The binder covered a largely β-stranded surface of Major exported protein, where exposed strand backbone lay beside aliphatic and aromatic side chains and a loop carrying charged residues. It was a 64-residue minibinder, with two helices joined by a loop.

Target sequence: MAAYIKFDGVDGECLDKDHKKWSDLLSFSQGVHKPGGGATGSTRRRGDTILEDIQCVKELDKSSPKIAEAVCKGKVFPKVEIELTASYTDAGRVTYYRYELKNVSVTSYQIGGAGQADDVPTENFSLNFEEIKVTYTENDSAGKKKGNVEYSWKVEEGES

Starting binder: SARRRRLERLLRENRRRAAQWRELAREYERTGGRDAEIPPEMARLFARIHRDIARGLAAELRRS

Predicted structure:
């Protein structure tokens, strides 16, 4: 699986022909939790579900200073896109998950890596968003598209 | 190596997230999703996504 990320107005160094100006993404993680779950378990009532910021890991590239700057200046990107692809023997690389995040803030940024760099250093950052749309593209075993399933959800302040 | 340790950590994180989303989906299915906070099918989709990321990370570790 290969993953890619694109910040609106920010160019990365991705070499994939279908993701020019994107950045390669090593991993991302979407979490969820319920505040006070242990404290409210005896009452059987559930608190609001909290959709956590998306945690991203990528190698440094030319987009990195802009991402770091966005934290410092509180920049809001109109759109951030994430795509996950799979390889098929006959069809090549095919996208099967697509995330579209709207009104995105970078809420944390950290450079990590060993002092002796055999590879490009990595960075970790968190994305807070107002709205998320996830598209799953179903493919057959040959990589031929069978259809799409799409979900969207607004994570506005105080509402899920 | 630092790279290998990073990949192993990310693999464990994505496996844990897949389990968390799967468990939440099961809870919502039992309640019929009446609260409309996260539809069960969306929770199942996120569980699948993290499982697929974990599979990719495991494949990367086999090459390293």
């Amino acid at each position: 699986m290969a993953a890619y990320i694109k910040f609106d107005g920010v160019d990365g160094e991705c070499l994939d022909k279908d993701h020019k100006k994107w950045s390669d993404l090593l991993s991302f993680s979407q979490g969820v939790h319920k505040p006070g779950g242990g404290a409210t378990g005896s009452t059987r009532r559930r608190g609001d579900t909290i959709l956590e910021d998306i945690q991203c890991v990528k190698e440094l590239d030319k987009s990195s200073p802009k991402i770091a700057e966005a934290v410092c200046k509180g920049k809001v990107f109109p759109k951030v896109e994430i795509e996950l692809t799979a390889s098929y023997t006959d069809a090549g690389r095919v996208t099967y998950y697509r995330y579209e995040l709207k009104n995105v803030s970078v809420t944390s940024y950290q450079i990590g890596g060993a002092g002796q760099a055999d590879d490009v250093p990595t960075e970790n950052f968190s994305l807070n968003f107002e709205e998320i749309k996830v598209t799953y593209t179903e493919n057959d075993s040959a990589g031929k598209k069978k259809g799409n399933v799409e979900y969207s959800w607004k994570v506005e302040e105080g509402e899920s | 190596s630092a790279r290998r340790r990073r990949l192993e950590r990310l693999l464990r994180e994505n496996r844990r997230r897949a389990a968390q989303w799967r468990e939440l989906a099961r809870e919502y299915e039992r309640t019929g999703g009446r609260d409309a906070e996260i539809p069960p099918e969306m929770a199942r989709l996120f569980a699948r996504i993290h499982r697929d990321i974990a599979r990719g990370l495991a494949a990367e570790l086999r090459r390293s």

All structures and effects described here were computed, by comparing predicted interfaces, and none was measured. Each mutant was made from the baseline, the best design up to that point.

## Mutant 1

L24W/E37K/L57V weakened predicted binding. In the starting binder, L24 on helix 1 packed on target V32, loop residue E37 lay against target D48 and T49, and L57 on helix 2 hardly reached the target. The mutant could not be placed reliably, leaving the cause unresolved.

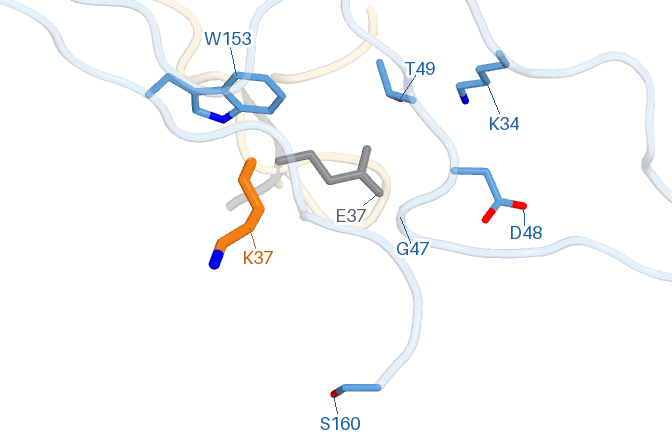
E37K near target K34, D48 and T49, with the old side chain gray, the new one orange and target residues blue. Here and below, any dashes link polar atoms that lie close in one sampled model; only those that persist from model to model count as bonds in the text.

## Mutant 2

L10F/R17Y/I53M left predicted affinity about the same. On helix 1, the larger F10 extended its packing from target S27 and V57 to Q55, C56 and N124, while Y17 gave up a salt bridge to target E52 and a hydrogen bond to S29. On helix 2, M53 added target M1 and S27. Gains and losses may have cancelled, and the baseline stood.

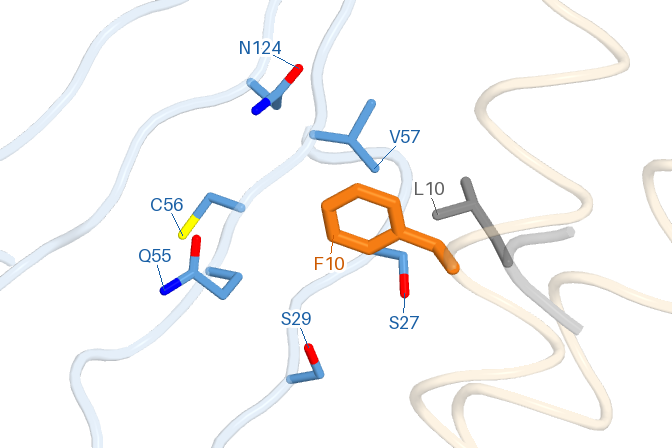
L10F beside target S27, Q55, V57 and N124.

## Mutant 3

E37F/D52N made little difference to predicted binding and was not kept. F37 removed a like-charge approach to target D48 and packed on V32, T49 and L51. On helix 2, N52 preserved the hydrogen bond to target Y97 and added one to Y88, suggesting that this position did not require a charge.

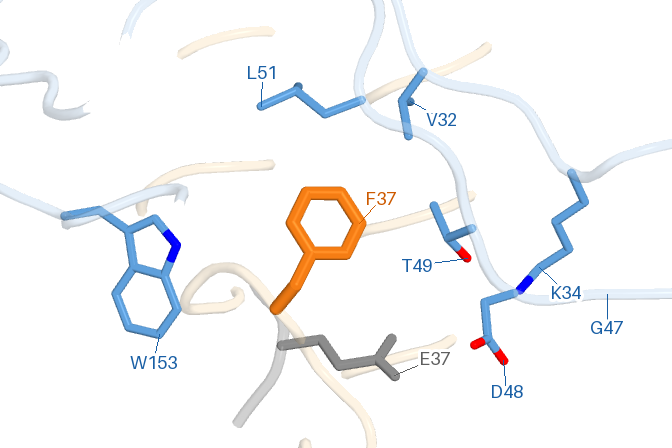
E37F beside target V32, T49 and L51.

## Mutant 4

L10F/R17K/R48E increased predicted affinity and became the baseline. F10 added target L26 to its packing. K17 rested on target Q30 and G31 without arginine's polar links, and E48 on helix 2 lost the hydrogen bonds to target Y97 and Y136. Binder Q20 gained one to the backbone of target V32. Neither arginine appeared essential, although no single substitution could be credited.

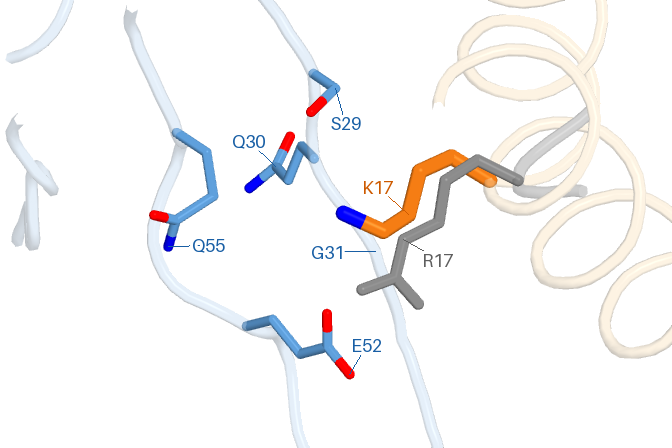
R17K near target S29, Q30, G31 and E52.

## Mutant 5

With Q20N/I53P, predicted binding was far weaker. The shorter N20 lost the hydrogen bond to target V32, P53 lost contact with target L84, and the binder shifted. Proline lacks a backbone amide hydrogen and may have distorted helix 2.

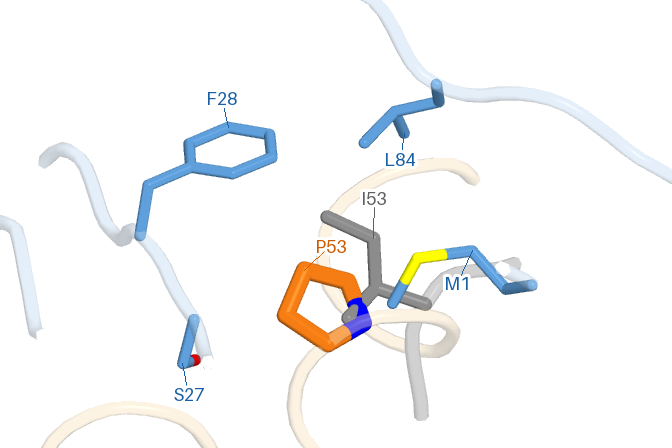
I53P among target M1, F28 and L84.

## Mutant 6

E27L/I38L was expected to hurt greatly. On helix 1, L27 still touched target K34 but could not form glutamate's salt bridge. In the loop, L38 kept target W153 but lost T49. Either the missing charge or the altered branching could have been responsible.

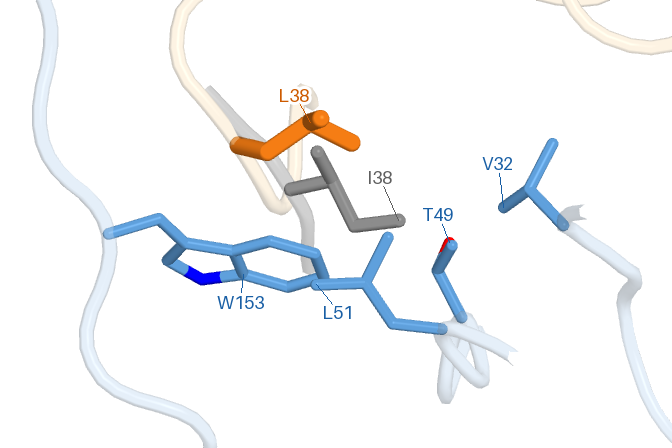
I38L near target T49 and W153.

## Mutant 7

F10L/E37K decreased predicted affinity. L10 retained only target S27, losing L26 and V57. K37 removed the like-charge pairing with target D48 but also gave up packing and hydrogen bonds at T49, leaving a backbone hydrogen bond to W153. The lost contacts may have outweighed any electrostatic relief.

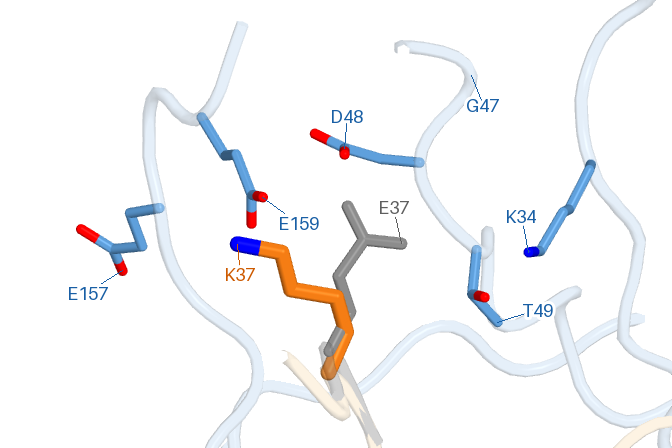
E37K near target D48, T49 and E157.

## Mutant 8

Predicted binding fell sharply with E37D/D52G. D37 maintained the hydrogen bonds to target T49 and added others to the backbone of G47 and D48. G52 lost both packing and hydrogen bonding with target Y97. Glycine, which also tends to destabilize helices, was the likelier cause.

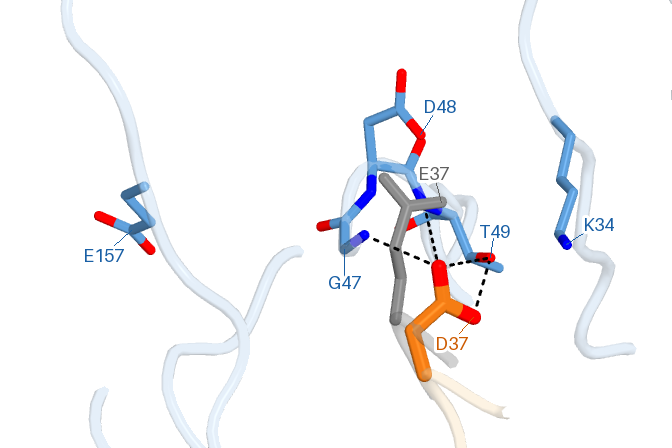
E37D beside target G47, D48 and T49.

## Mutant 9

E27N/D52Q was expected to hurt considerably. It neutralized the binder's partners for target K34 and Y97, and no dependable arrangement emerged. Since asparagine had been tolerated at position 52, glutamine's extra length or the lost salt bridge at 27 seemed a more plausible explanation.

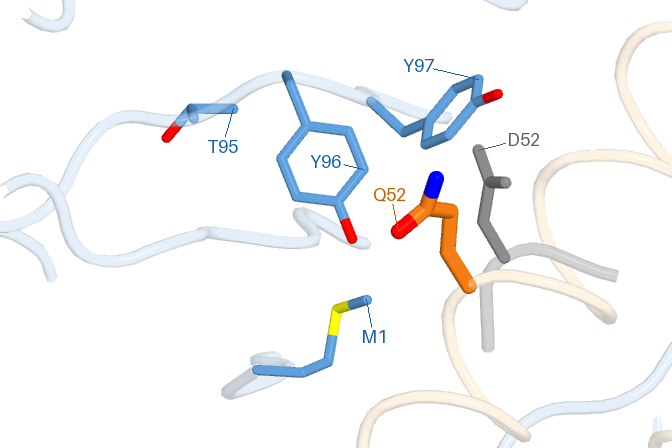
D52Q near target M1 and Y97.

## Mutant 10

For F10V/Q20Y/I38Y, predicted affinity decreased steeply. The substitutions shrank the side chain over target V57 and put bulky rings where Q20 had bonded to target V32 and I38 had packed on T49 and W153. Crowding was possible, but the modelled complex was too uncertain to tell.

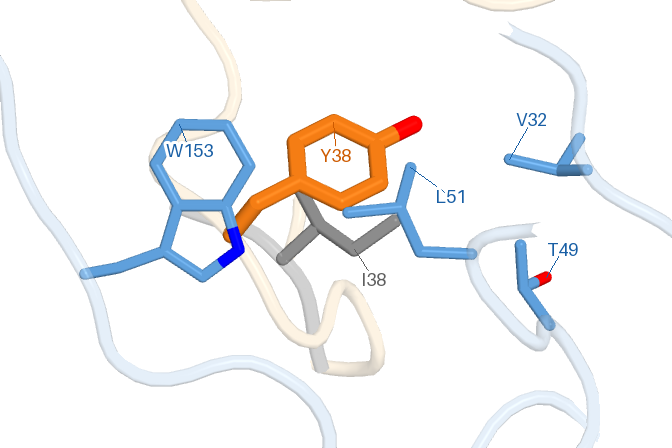
I38Y near target V32, T49 and W153.

## Mutant 11

E13Y/F46V gave much weaker predicted binding. E13 on helix 1 had only grazed target S29, whereas F46 on helix 2 had packed on Y99, I132 and V134. Valine was probably too small for that hydrophobic patch, though the mutant's placement was unreliable.

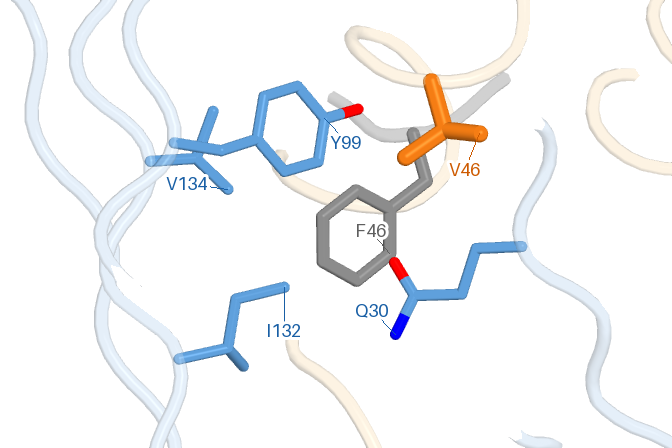
F46V near target Y99, I132 and V134.

## Mutant 12

R34L/P39G, both in the loop, lowered predicted affinity greatly. R34 had made no consistent contact, while P39 had rested on target W153. Glycine would remove that packing and loosen the loop, but no trustworthy complex was obtained to confirm it.

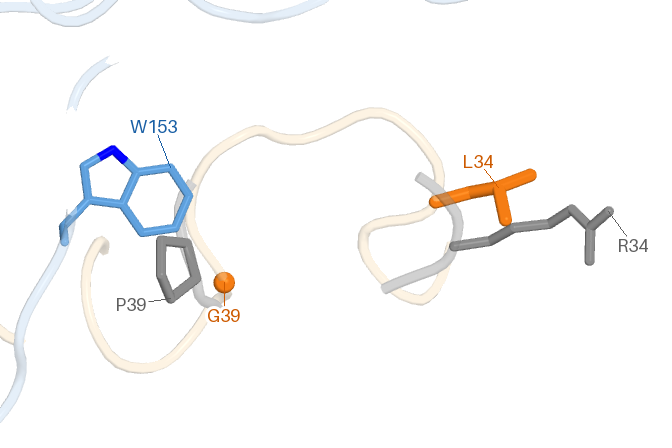
R34L and P39G with target W153.

## Mutant 13

Y28F/D35N/I53M made predicted binding far weaker. F28 on helix 1 packed on target T49, and N35 in the loop on target D48. M53 kept target L84 and exchanged M1 for S27 and F28. These modest changes did not explain so large a decline.

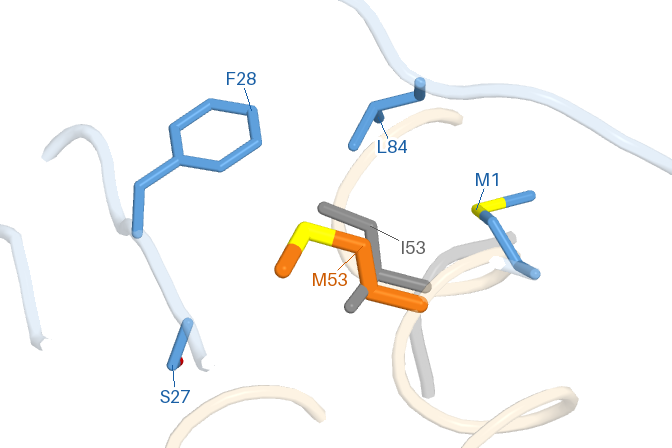
I53M among target M1, S27, F28 and L84.

## Mutant 14

E37P/E48R was expected to hurt substantially. P37 still packed on target T49 but no longer hydrogen-bonded to it, and proline may have constrained the loop unfavorably. The restored R48 only brushed target Y97 and Y136, without recovering its original hydrogen bonds.

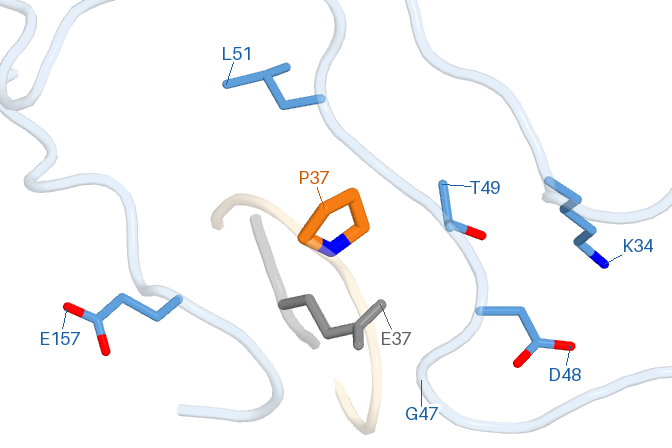
E37P near target D48, T49 and L51.

## Mutant 15

A2Y/K17S was expected to help, and it replaced the baseline. Near the start of helix 1, Y2 packed on target G112 and G113, where alanine had made almost no contact. S17 traded lysine's packing for hydrogen bonds to target S29 and the backbone of Q30. A ring lying on glycines and a short hydroxyl meeting exposed backbone could each have contributed.

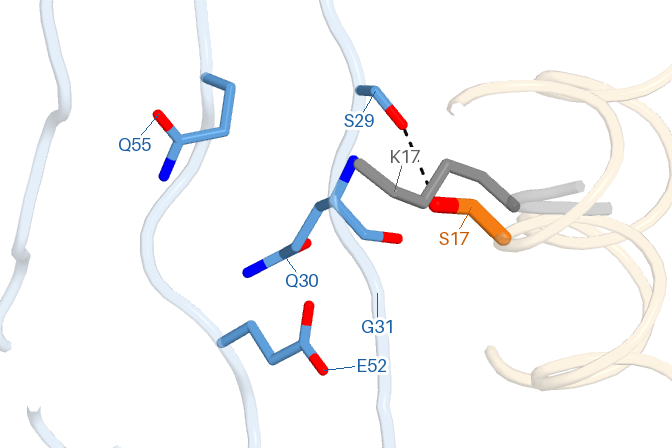
K17S beside target S29, Q30 and G31.

## Mutant 16

Predicted binding grew stronger with F10K/E37D, which became the baseline. K10 covered less surface than phenylalanine but still packed on target S27 and V57, presumably through its aliphatic stem. D37 kept the hydrogen bonds to target T49 and added a backbone one to W153, despite lying near the like-charged D48. This result further implicated D52G in the decline of mutant 8.

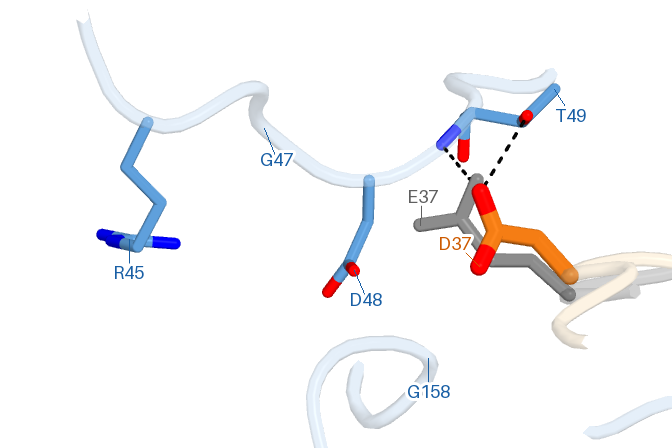
E37D near target G47, D48 and T49.

## The resulting design

Mutant 16 was the best overall, with a confidently modelled interface and predicted binding far stronger than at the start. It carried A2Y/L10K/R17S/E37D/R48E.

Final binder: SYRRRRLERKLRENRRSAAQWRELAREYERTGGRDADIPPEMARLFAEIHRDIARGLAAELRRS

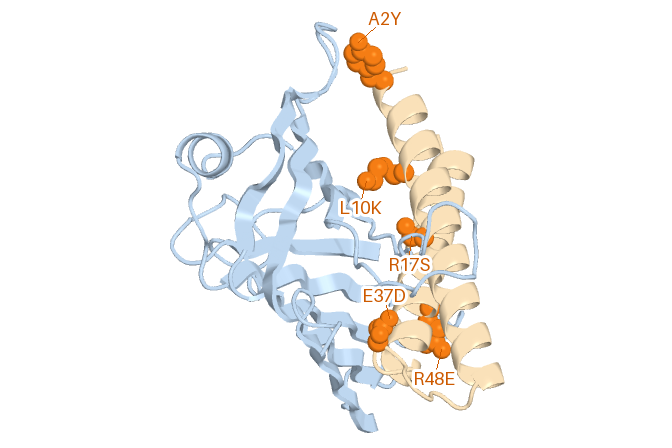
The whole final complex, with the target pale blue, the binder pale orange and side chains differing from the start as orange spheres.

## What the target wanted

The predictions favored a hydrophobic face on helix 2, with binder M42, L45, F46 and I49 covering target Y97, Y99, I132, V134 and Y151, and I53 against target F28 and L84. Binder I38 and P39 packed on target W153, and W21 and L24 on target V32.

Around this core, they favored hydrogen bonds from binder N14, S17, Q20, W21 and H50 to the backbone of target F28, Q30 and V32. They also favored an acid at binder position 27 for target K34, a short acid at 37 for target T49, and a short hydrogen-bonding side chain at 52 for target Y97. Binder position 10 accepted phenylalanine or lysine, and the best design paired tyrosine at 2 with target G113.

Substitutions to avoid included proline at binder position 37 or 53, glycine at 39 or 52, lysine at 37, a smaller side chain at 46, and replacement of Q20, E27 or I38. Each was tried only alongside other substitutions, so these preferences remained inferences.